The starting design is an antibody Fv against a cupin domain-containing protein from Phyllobacteriaceae. Every structure and binding outcome here comes from computation, not experiment.

Target: MPMILSRSDQKPSPGGTVLFEGGEHGAPVSLFLIDTAKGEGPGLHRHPYPEMWVIHEGAARFVVGDDEHIAGPGDLVLVEACIWHGFKSIGDVRLKATCIHSNGCVIQEFKANLQD

Starting design: VH: QVQLQESGPGLVKPSETLSLTCSVSGASISGYSWIWIRQPAGKGLEWIGRFLGRKFISYNPSLRSRVTMSVDTSKNQFSLKLTSVTAADTAVYYCARQDLYYGSGTYRDYWGQGTLVTVSS VL: DIQMTQSPATLSASVGDRVSITCRASQSIFYKLAWYQQKPGKAPKLLIYKADTLQSGVPSRFSGSGSGSEFTLTISSLQPDDFAIYYCQQQFSSQLTFGQGTKVEIK

Folding the sequences together gives this model.
């Protein structure tokens, strides 16, 4: 009945982050299981849907639109659709978080490639 | 069965606007990713722009200042305009559809046959 | 933008040979990579998506491997129908970047 994807069957990036796109399994959400070293994180990007975060360990500095916010363990973060955002891991330990995309596959645009 | 077909003038004068339309049959435009790609003779594929459900449009940065894409849902068509063309814009132009979800044996893309647009100097 | 670099640019081979083409992304694209085959005068044809998943109707001599930033397309036993140009494409960002192509031609 339930699908269980054990840790050993997950395929992380070289940095340790896992992408799971629920759409191929009939779920309308996708996940990043974030595992990010101090000082690292993506540049500004956006999605045509909102995303939510749960911070488990470490700390993140988020840029959301023109504002900056710091989140730590137990914090929930909501980023609205179409808002440019990014984060950096800023704690002394690795940032571990779950990022939930409200779409069955990840759709994103990176700002660094725009000439406006 | 989903089918895509490019249409538009095959010859465009320099400095004018290239206009192409992709007609879609067998599927509604909503819920999918719709793409324009071009290929100059003897060269590689270059994506031009992408619709992601009408609300999210991305353009190739090298063309962004000259390119506009639009959709006409009543005709089930999406269109490309490229302004101020030069000989460098001579290429085969393709329209394509890409599914927004992956599934076992269900990921499908569809390409038009391509249409040559020549910019005559 | 996510740059895709293919190698080699041209590959000369004989029928029956095993050939491999590599594609390198400028950042991690996880598994979101596709391989296309293109013959003269034709639109590109999808061979592989999600780095390693064979599209329906594509012969099993084609296979893909890799994740993150390094990917390989392999043809286990080259057939006359396989002489074509091959492109990788990243599908991780909305800015769908192609590699520059690899021409597989008769030795």
């Amino acid at each position: 009945m339930p699908m269980i994807l054990s840790r050993s069957d997950q395929k992380p990036s070289p940095g340790g982050t896992v992408l799971f796109e629920g759409g191929e399994h009939g779920a309308p959400v996708s996940l990043f299981l974030i595992d990010t070293a101090k000082g690292e994180g993506p540049g500004l990007h956006r999605h045509p849907y909102p995303e939510m975060w749960v911070i488990h360990e470490g700390a993140a500095r988020f840029v959301v639109g023109d504002d900056e916010h710091i989140a730590g363990p137990g914090d929930l973060v909501l980023v609205e659709a179409c808002i440019w955002h990014g984060f950096k891991s800023i704690g002394d330990v690795r940032l571990k978080a779950t990022c939930i995309h409200s779409n069955g596959c990840v759709i994103q645009e990176f700002k660094a490639n725009l000439q406006d | 069965q989903v089918q895509l077909q490019e249409s538009g003038p095959g010859l465009v004068k320099p400095s004018e606007t290239l206009s192409l339309t992709c007609s879609v049959s067998g599927a509604s435009i909503s819920g999918y990713s719709w793409i324009w790609i071009r290929q100059p003779a003897g060269k590689g594929l270059e994506w031009i722009g992408r619709f992601l459900g009408r609300k999210f449009i991305s353009y190739n940065p090298s063309l962004r200042s000259r390119v506009t894409m639009s959709v006409d849902t009543s005709k089930n068509q999406f269109s490309l305009k490229l302004t101020s063309v030069t000989a460098a814009d001579t290429a085969v132009y393709y329209c394509a559809r890409q599914d927004l979800y992956y599934g076992s044996g269900t990921y499908r893309d569809y390409w038009g046959q391509g249409t040559l647009v020549t910019v005559s100097s | 933008d996510i740059q895709m670099t293919q190698s080699p640019a041209t590959l000369s081979a004989s029928v029956g040979d095993r050939v491999s083409i590599t594609c390198r992304a400028s950042q991690s694209i996880f598994y979101k990579l596709a391989w296309y085959q293109q013959k003269p005068g034709k639109a590109p044809k999808l061979l592989i998506y999600k780095a390693d998943t064979l599209q329906s109707g594509v012969p099993s001599r084609f296979s893909g491997s890799g994740s993150g930033s390094e990917f390989t397309l392999t043809i286990s036993s080259l057939q006359p129908d396989d002489f074509a140009i091959y492109y990788c494409q990243q599908q991780f960002s909305s800015q769908l970047t192609f590699g520059q192509g690899t021409k597989v031609e008769i030795k």

Binder residues are marked HC or LC, for heavy or light chain, and numbered sequentially along each; unmarked residues are the target's.

The Fv sits across two neighbouring surfaces. CDR-L1 lies over the strand carrying L19 and E21, with LC F30 against L19 and F32, LC Y31 hydrogen bonded to E21, and LC K32 forming a salt bridge to E21. CDR-L3 follows the loop from Q108 to N113. From CDR-H2, HC F56 reaches between that loop and the one bearing R46, H47 and P48, while CDR-H3 touches E21 and G23.

## Candidate 1: HC 57 and 102

With HC I57->R and HC Y102->F, predicted affinity is essentially unchanged. HC R57 makes a backbone hydrogen bond to R46, where isoleucine only grazed E109. HC F102 gives up the tyrosine's packing on E21 and just brushes C105, and HC L52 leaves I107. Gains and losses may cancel, and neither change is kept.

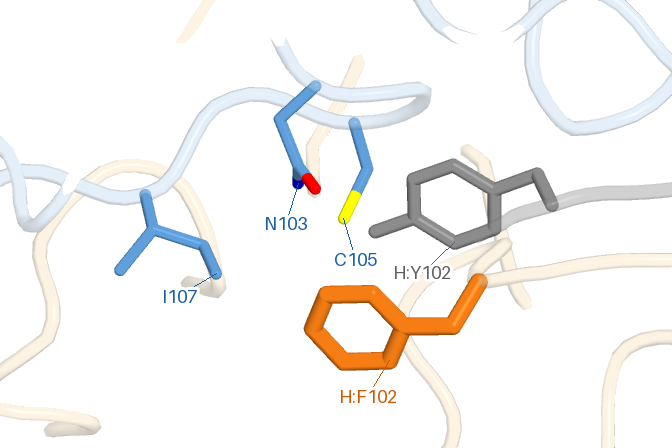
HC Y102->F near N103, C105 and I107, with the old binder laid onto the new pose, the old side chain gray, the new one orange and target residues blue. In every panel, a dashed line is a polar contact in that particular model; a bond that most other predictions lack is treated as absent in the text.

## Candidate 2: LC 93

LC S93->Q makes the design less likely to bind, by the model. Both side chains lie against F110, so the contacts do not explain the drop. A longer polar side chain may be harder to accommodate beside that ring. Serine stays.

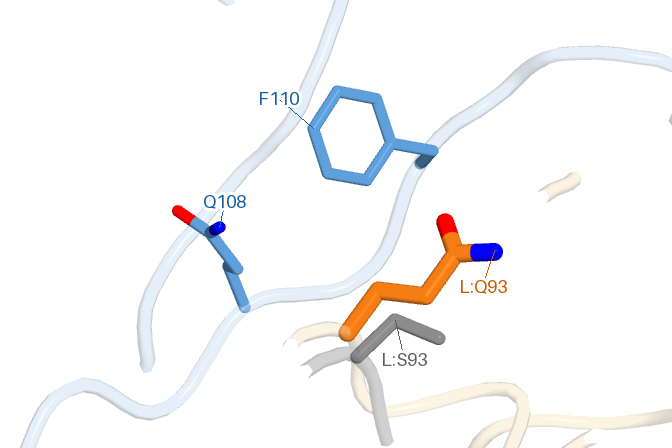
LC S93->Q beside Q108 and F110.

## Candidate 3: HC 56 and 102

Pairing HC F56->Y with HC Y102->N leaves predicted affinity about where it was. Phenylalanine touches R46, H47, P48, I107 and E109, whereas tyrosine keeps only P48. HC N102 leaves E21 and barely reaches G23 and C105. The contacts do not show why so much lost packing costs so little. The starting design remains the best so far.

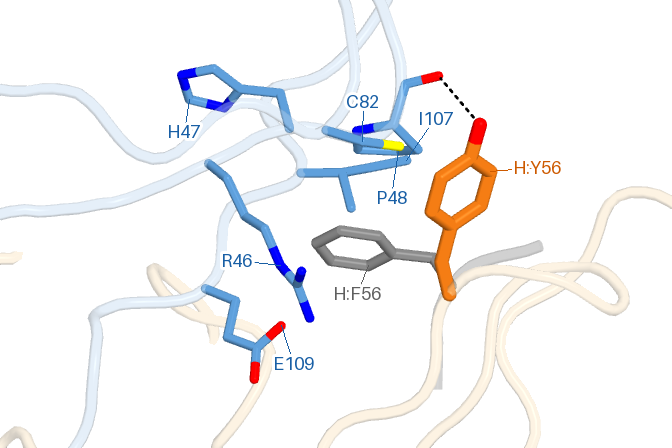
HC F56->Y among R46, H47, P48, I107 and E109.

## Candidate 4: HC 54

Predicted affinity increases with HC R54->P. Neither residue makes a steady target contact, so the effect is presumably indirect. Proline restricts the backbone and may hold CDR-H2 in a useful shape; it also removes a positive charge. This becomes the best design so far.

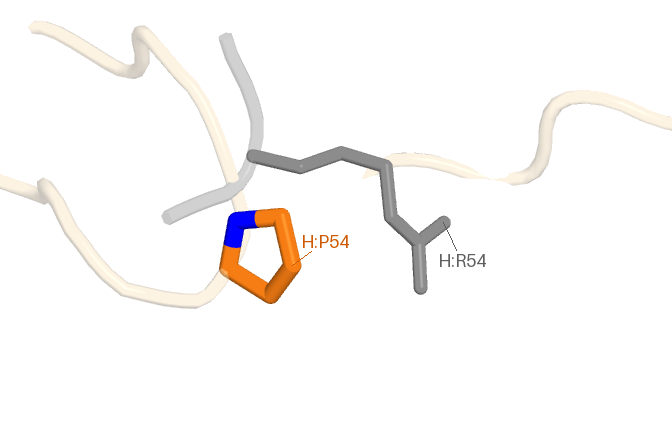
HC R54->P, with the old binder laid onto the new pose and no target residue close enough to draw.

## Candidate 5: LC 30

On changing LC F30->I, predicted affinity decreases. The ring spans S13, T17, L19 and F32, but isoleucine reaches only L19. LC K32 also loses its packing on L19, and LC F92 its packing on F32 and Q108, although HC F56 gains C82. The patch seems to need a broad, flat side chain, and hydrophobicity alone is not enough. Phenylalanine is retained.

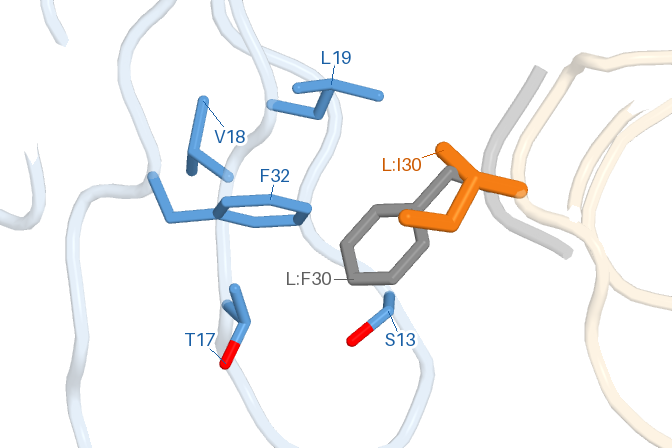
LC F30->I facing S13, T17, L19 and F32.

## Candidate 6: HC 53 and 107

HC G53->T and HC Y107->L together yield a design that the model finds more likely to bind. Neither position holds a steady contact before or after, but HC L52 now packs against P48. Replacing the flexible glycine could settle CDR-H2, or the leucine could adjust CDR-H3; the two cannot be separated. Both are carried forward.

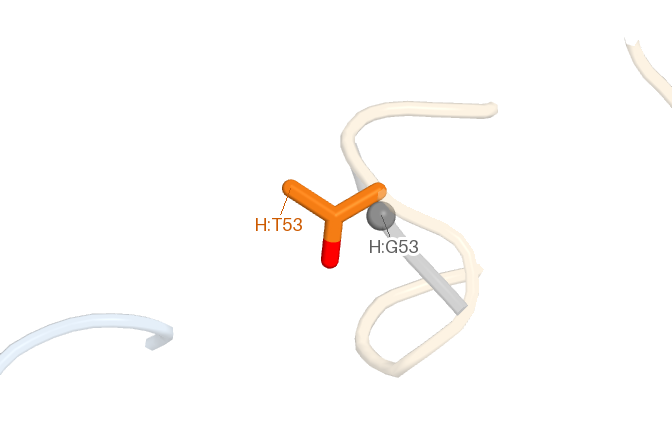
HC G53->T, with no target residue near enough to be shown.

## Candidate 7: HC 50

HC R50->W increases predicted affinity. Arginine only grazes I107, while tryptophan packs against it. A large aromatic face is a natural partner for this branched hydrophobic side chain, and probably covers it without the cost of partly burying a charge. The change joins the best design so far.

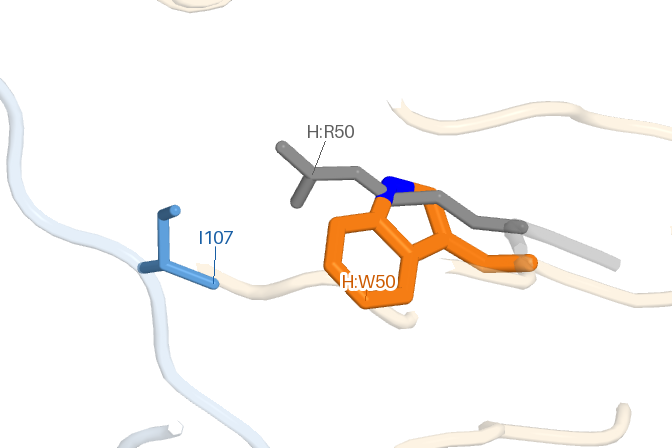
HC R50->W next to I107.

## Candidate 8: HC 100 and LC 94

Predicted affinity decreases when HC L100->W is combined with LC S94->A. Tryptophan packs on I107, as leucine does in the best design so far. LC A94 keeps the main-chain hydrogen bond with Q108 and touches E109, but lacks the hydroxyl that also bonds to the Q108 backbone. A new salt bridge between HC R64 and D116 does not make up the difference. The lost hydroxyl is a plausible cause, though the tryptophan's bulk may contribute. Both are dropped.

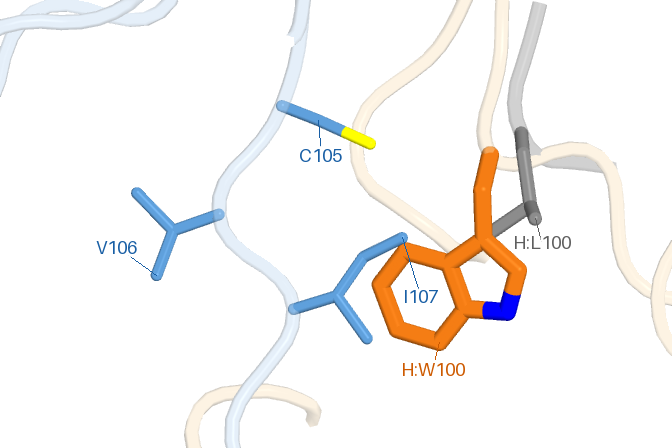
HC L100->W alongside C105, V106 and I107.

## Candidate 9: HC 56 and LC 93

With HC F56->E and LC S93->L, the design is far less likely to bind, by the model. It cannot be placed reliably on the target, so there are no new contacts to read. Glutamate would put a negative charge where the ring meets P48, I107 and the acidic E109. Leucine also enlarges a position where glutamine lowered predicted affinity, so either could be responsible. Neither is kept.

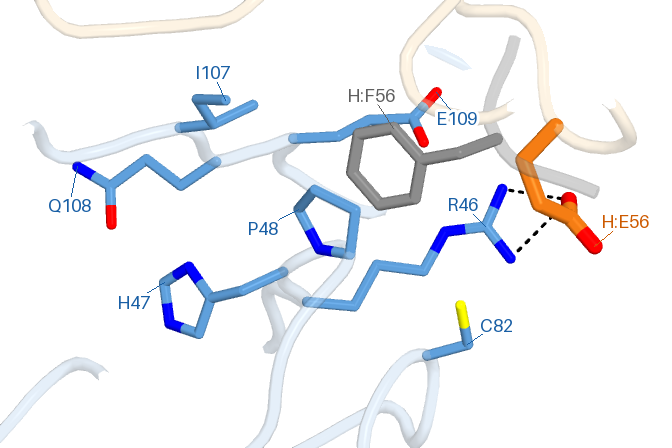
HC F56->E with R46, H47, P48, I107, Q108 and E109.

## Candidate 10: LC 52

For LC D52->K, predicted affinity decreases. In the best design so far, this CDR-L2 aspartate forms a salt bridge with K11. Lysine has no steady contact and would be repelled by K11, so the missing charge pair probably explains the result. Aspartate stays.

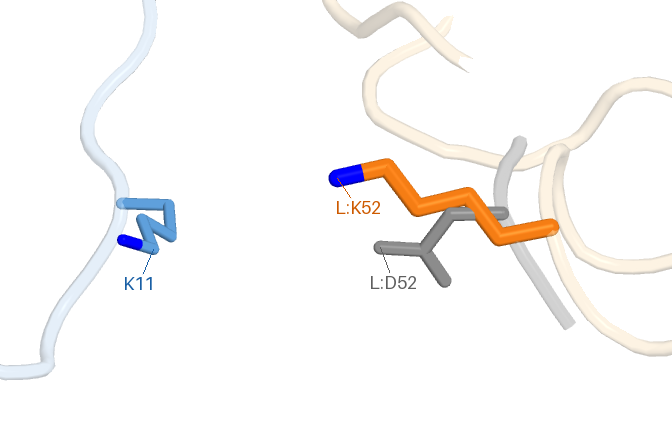
LC D52->K near K11.

## Candidate 11: LC 31

LC Y31->R brings a large decrease in predicted affinity. Tyrosine packs against L19 and E21 and hydrogen bonds to E21. Arginine might seem a good partner for that glutamate, yet it makes no lasting contact, and the only gain is LC K50 packing on E24. The strand apparently favors a rigid ring with a polar tip over a flexible positive charge. The change is discarded.

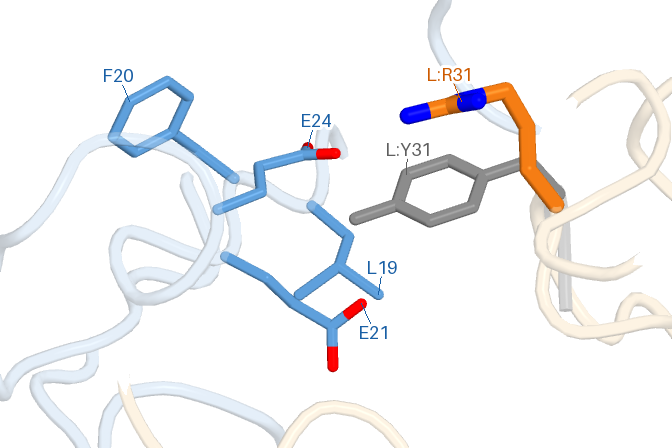
LC Y31->R by L19, F20, E21 and E24.

## Candidate 12: HC 56 and LC 92

Combining HC F56->W and LC F92->Q decreases predicted affinity sharply. Tryptophan keeps all the phenylalanine's partners except Q108, though HC K55 loses its backbone hydrogen bond to R46. LC F92 packs on F32, Q108 and F110 and bonds to Q108 through its backbone; glutamine merely skims L19, F32 and Q108. New contacts from LC K32 to V106 and LC K50 to E24 do not compensate. Losing the aromatic packing at LC 92 looks the likelier cause, but is not tested alone. Both phenylalanines remain.

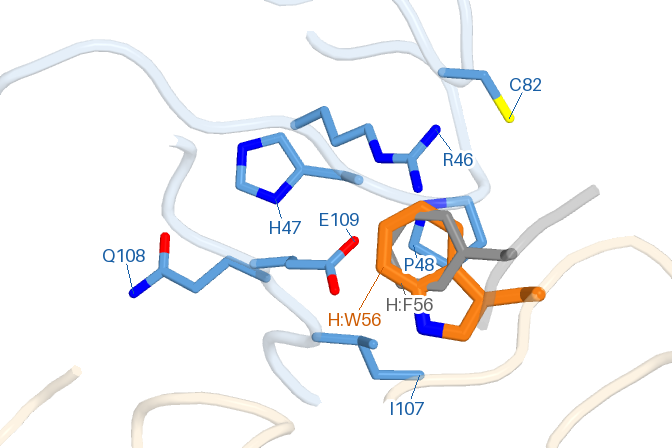
HC F56->W amid R46, H47, P48, I107, Q108 and E109.

## Candidate 13: HC 100

HC L100->P has little effect on predicted affinity. Leucine's packing on I107 gives way to glancing contacts with N103, C105 and I107. That packing may matter little, perhaps because HC W50 and HC F56 also cover I107. The best design so far stands.

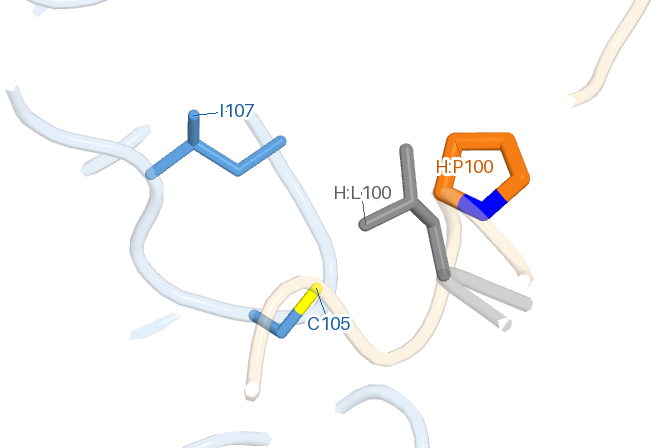
HC L100->P close to C105 and I107.

## Candidate 14: HC 100

After HC L100->S, the model finds the design about as likely to bind. Serine still lies against I107 and adds a backbone hydrogen bond to N103. Like the proline result, this suggests that the position does not need a large hydrophobic side chain. With no gain, leucine is kept.

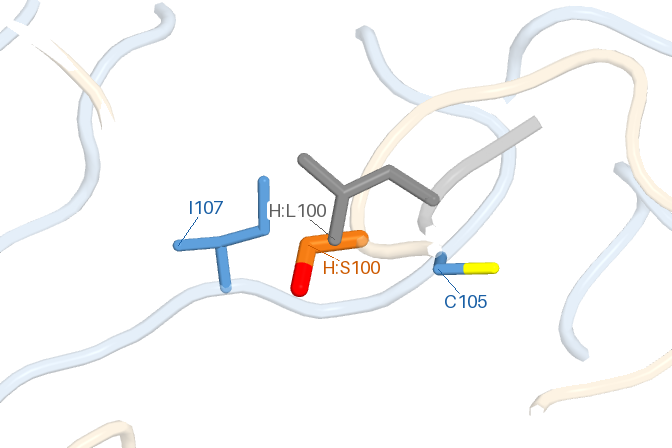
HC L100->S close to C105 and I107.

## Candidate 15: LC 94

A decrease in predicted affinity follows LC S94->E. The main-chain bond with Q108 survives, but the hydroxyl's bond is gone and the new carboxylate sits against the like-charged E109. HC S58 loses its hydrogen bond to E109 and HC F56 leaves Q108, despite small gains for LC Y31 and LC K50 at E21 and E24. Repulsion probably adds to the loss of the hydroxyl, which the alanine variant also lacked. Serine is retained.

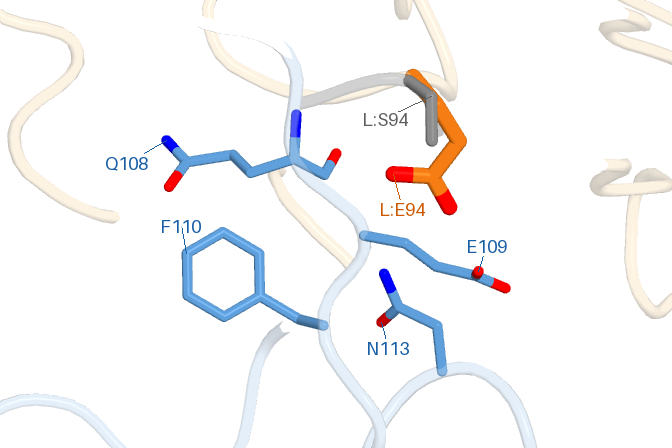
LC S94->E beside Q108, E109, F110 and N113.

## Candidate 16: HC 56 and 100

HC F56->L with HC L100->I is less likely to bind, by the model. HC L56 touches only P48, and HC I100 has no steady contact. HC L52 also leaves P48 and HC K55 loses its bond to R46, while LC K50 gains packing on E24. Since HC 100 tolerates proline and serine, suspicion falls on the missing ring. However, tyrosine shed similar contacts in an earlier pair at no clear cost, so lost packing may not be the whole explanation. Neither change is adopted.

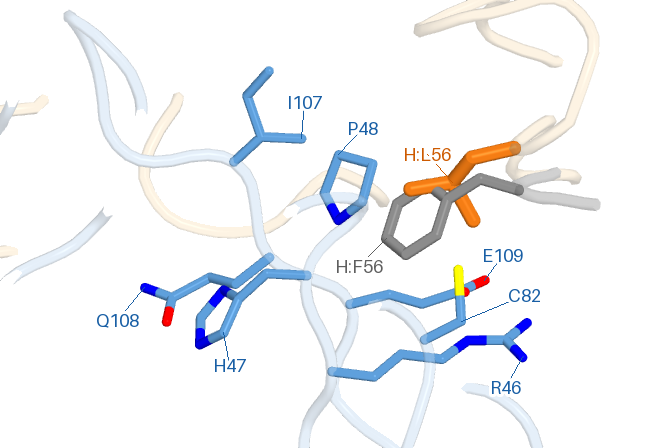
HC F56->L among R46, H47, P48, I107, Q108 and E109.

## Candidate 17: HC 52

With HC L52->R, predicted affinity decreases. Arginine keeps the contact with P48 and adds I107, while LC K32 gains a hydrogen bond to the V106 backbone and LC K50 packs on E24. These additions do not account for a loss. Placing a charge against two nonpolar residues without an acidic partner may be the cost. Leucine stays.

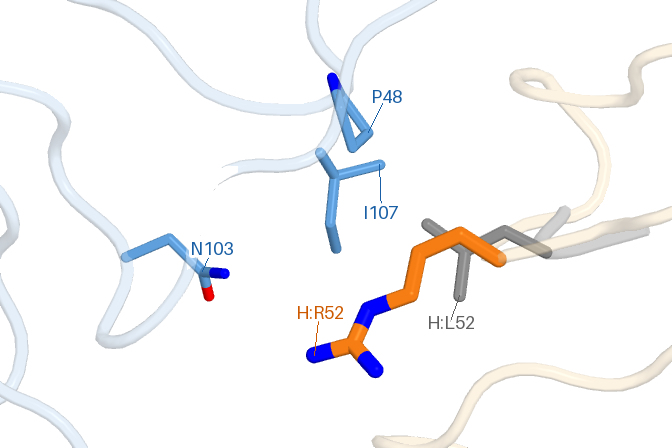
HC L52->R near P48, N103 and I107.

## What the target favors

The best design overall is candidate 7, which carries HC R50->W, HC G53->T, HC R54->P and HC Y107->L. Its modelled interface is confident, and its predicted affinity is far higher than at the start.

Final design: VH: QVQLQESGPGLVKPSETLSLTCSVSGASISGYSWIWIRQPAGKGLEWIGWFLTPKFISYNPSLRSRVTMSVDTSKNQFSLKLTSVTAADTAVYYCARQDLYYGSGTLRDYWGQGTLVTVSS VL: DIQMTQSPATLSASVGDRVSITCRASQSIFYKLAWYQQKPGKAPKLLIYKADTLQSGVPSRFSGSGSGSEFTLTISSLQPDDFAIYYCQQQFSSQLTFGQGTKVEIK

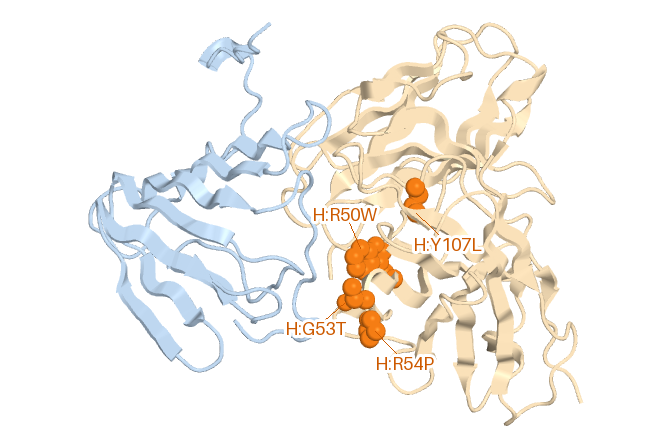
The final complex, with the target pale blue, the binder pale orange and side chains that differ from the start as orange spheres.

The predictions favor aromatic side chains over the strands: LC F30 across L19 and F32, and LC Y31 against L19 and E21. LC F92 probably belongs with them, bridging F32 and F110. Around P48 and I107 they favor uncharged packing from HC W50, HC L52 and, less certainly, a ring at HC 56.

Beside Q108 to F110, small side chains are preferred, with serine at LC 93 and a hydroxyl at LC 94 to bond to the target backbone. LC D52 suits K11, and the salt bridges from LC K32 to E21 and LC K50 to E24 persist, though neither is tested. HC 100 accepts proline or serine, and changes without direct contacts can help, as HC P54 does, possibly by shaping its loop.

The changes to avoid are those that replace the CDR-L1 rings, put like charges opposite K11 or E109, or bring arginine against P48 and I107.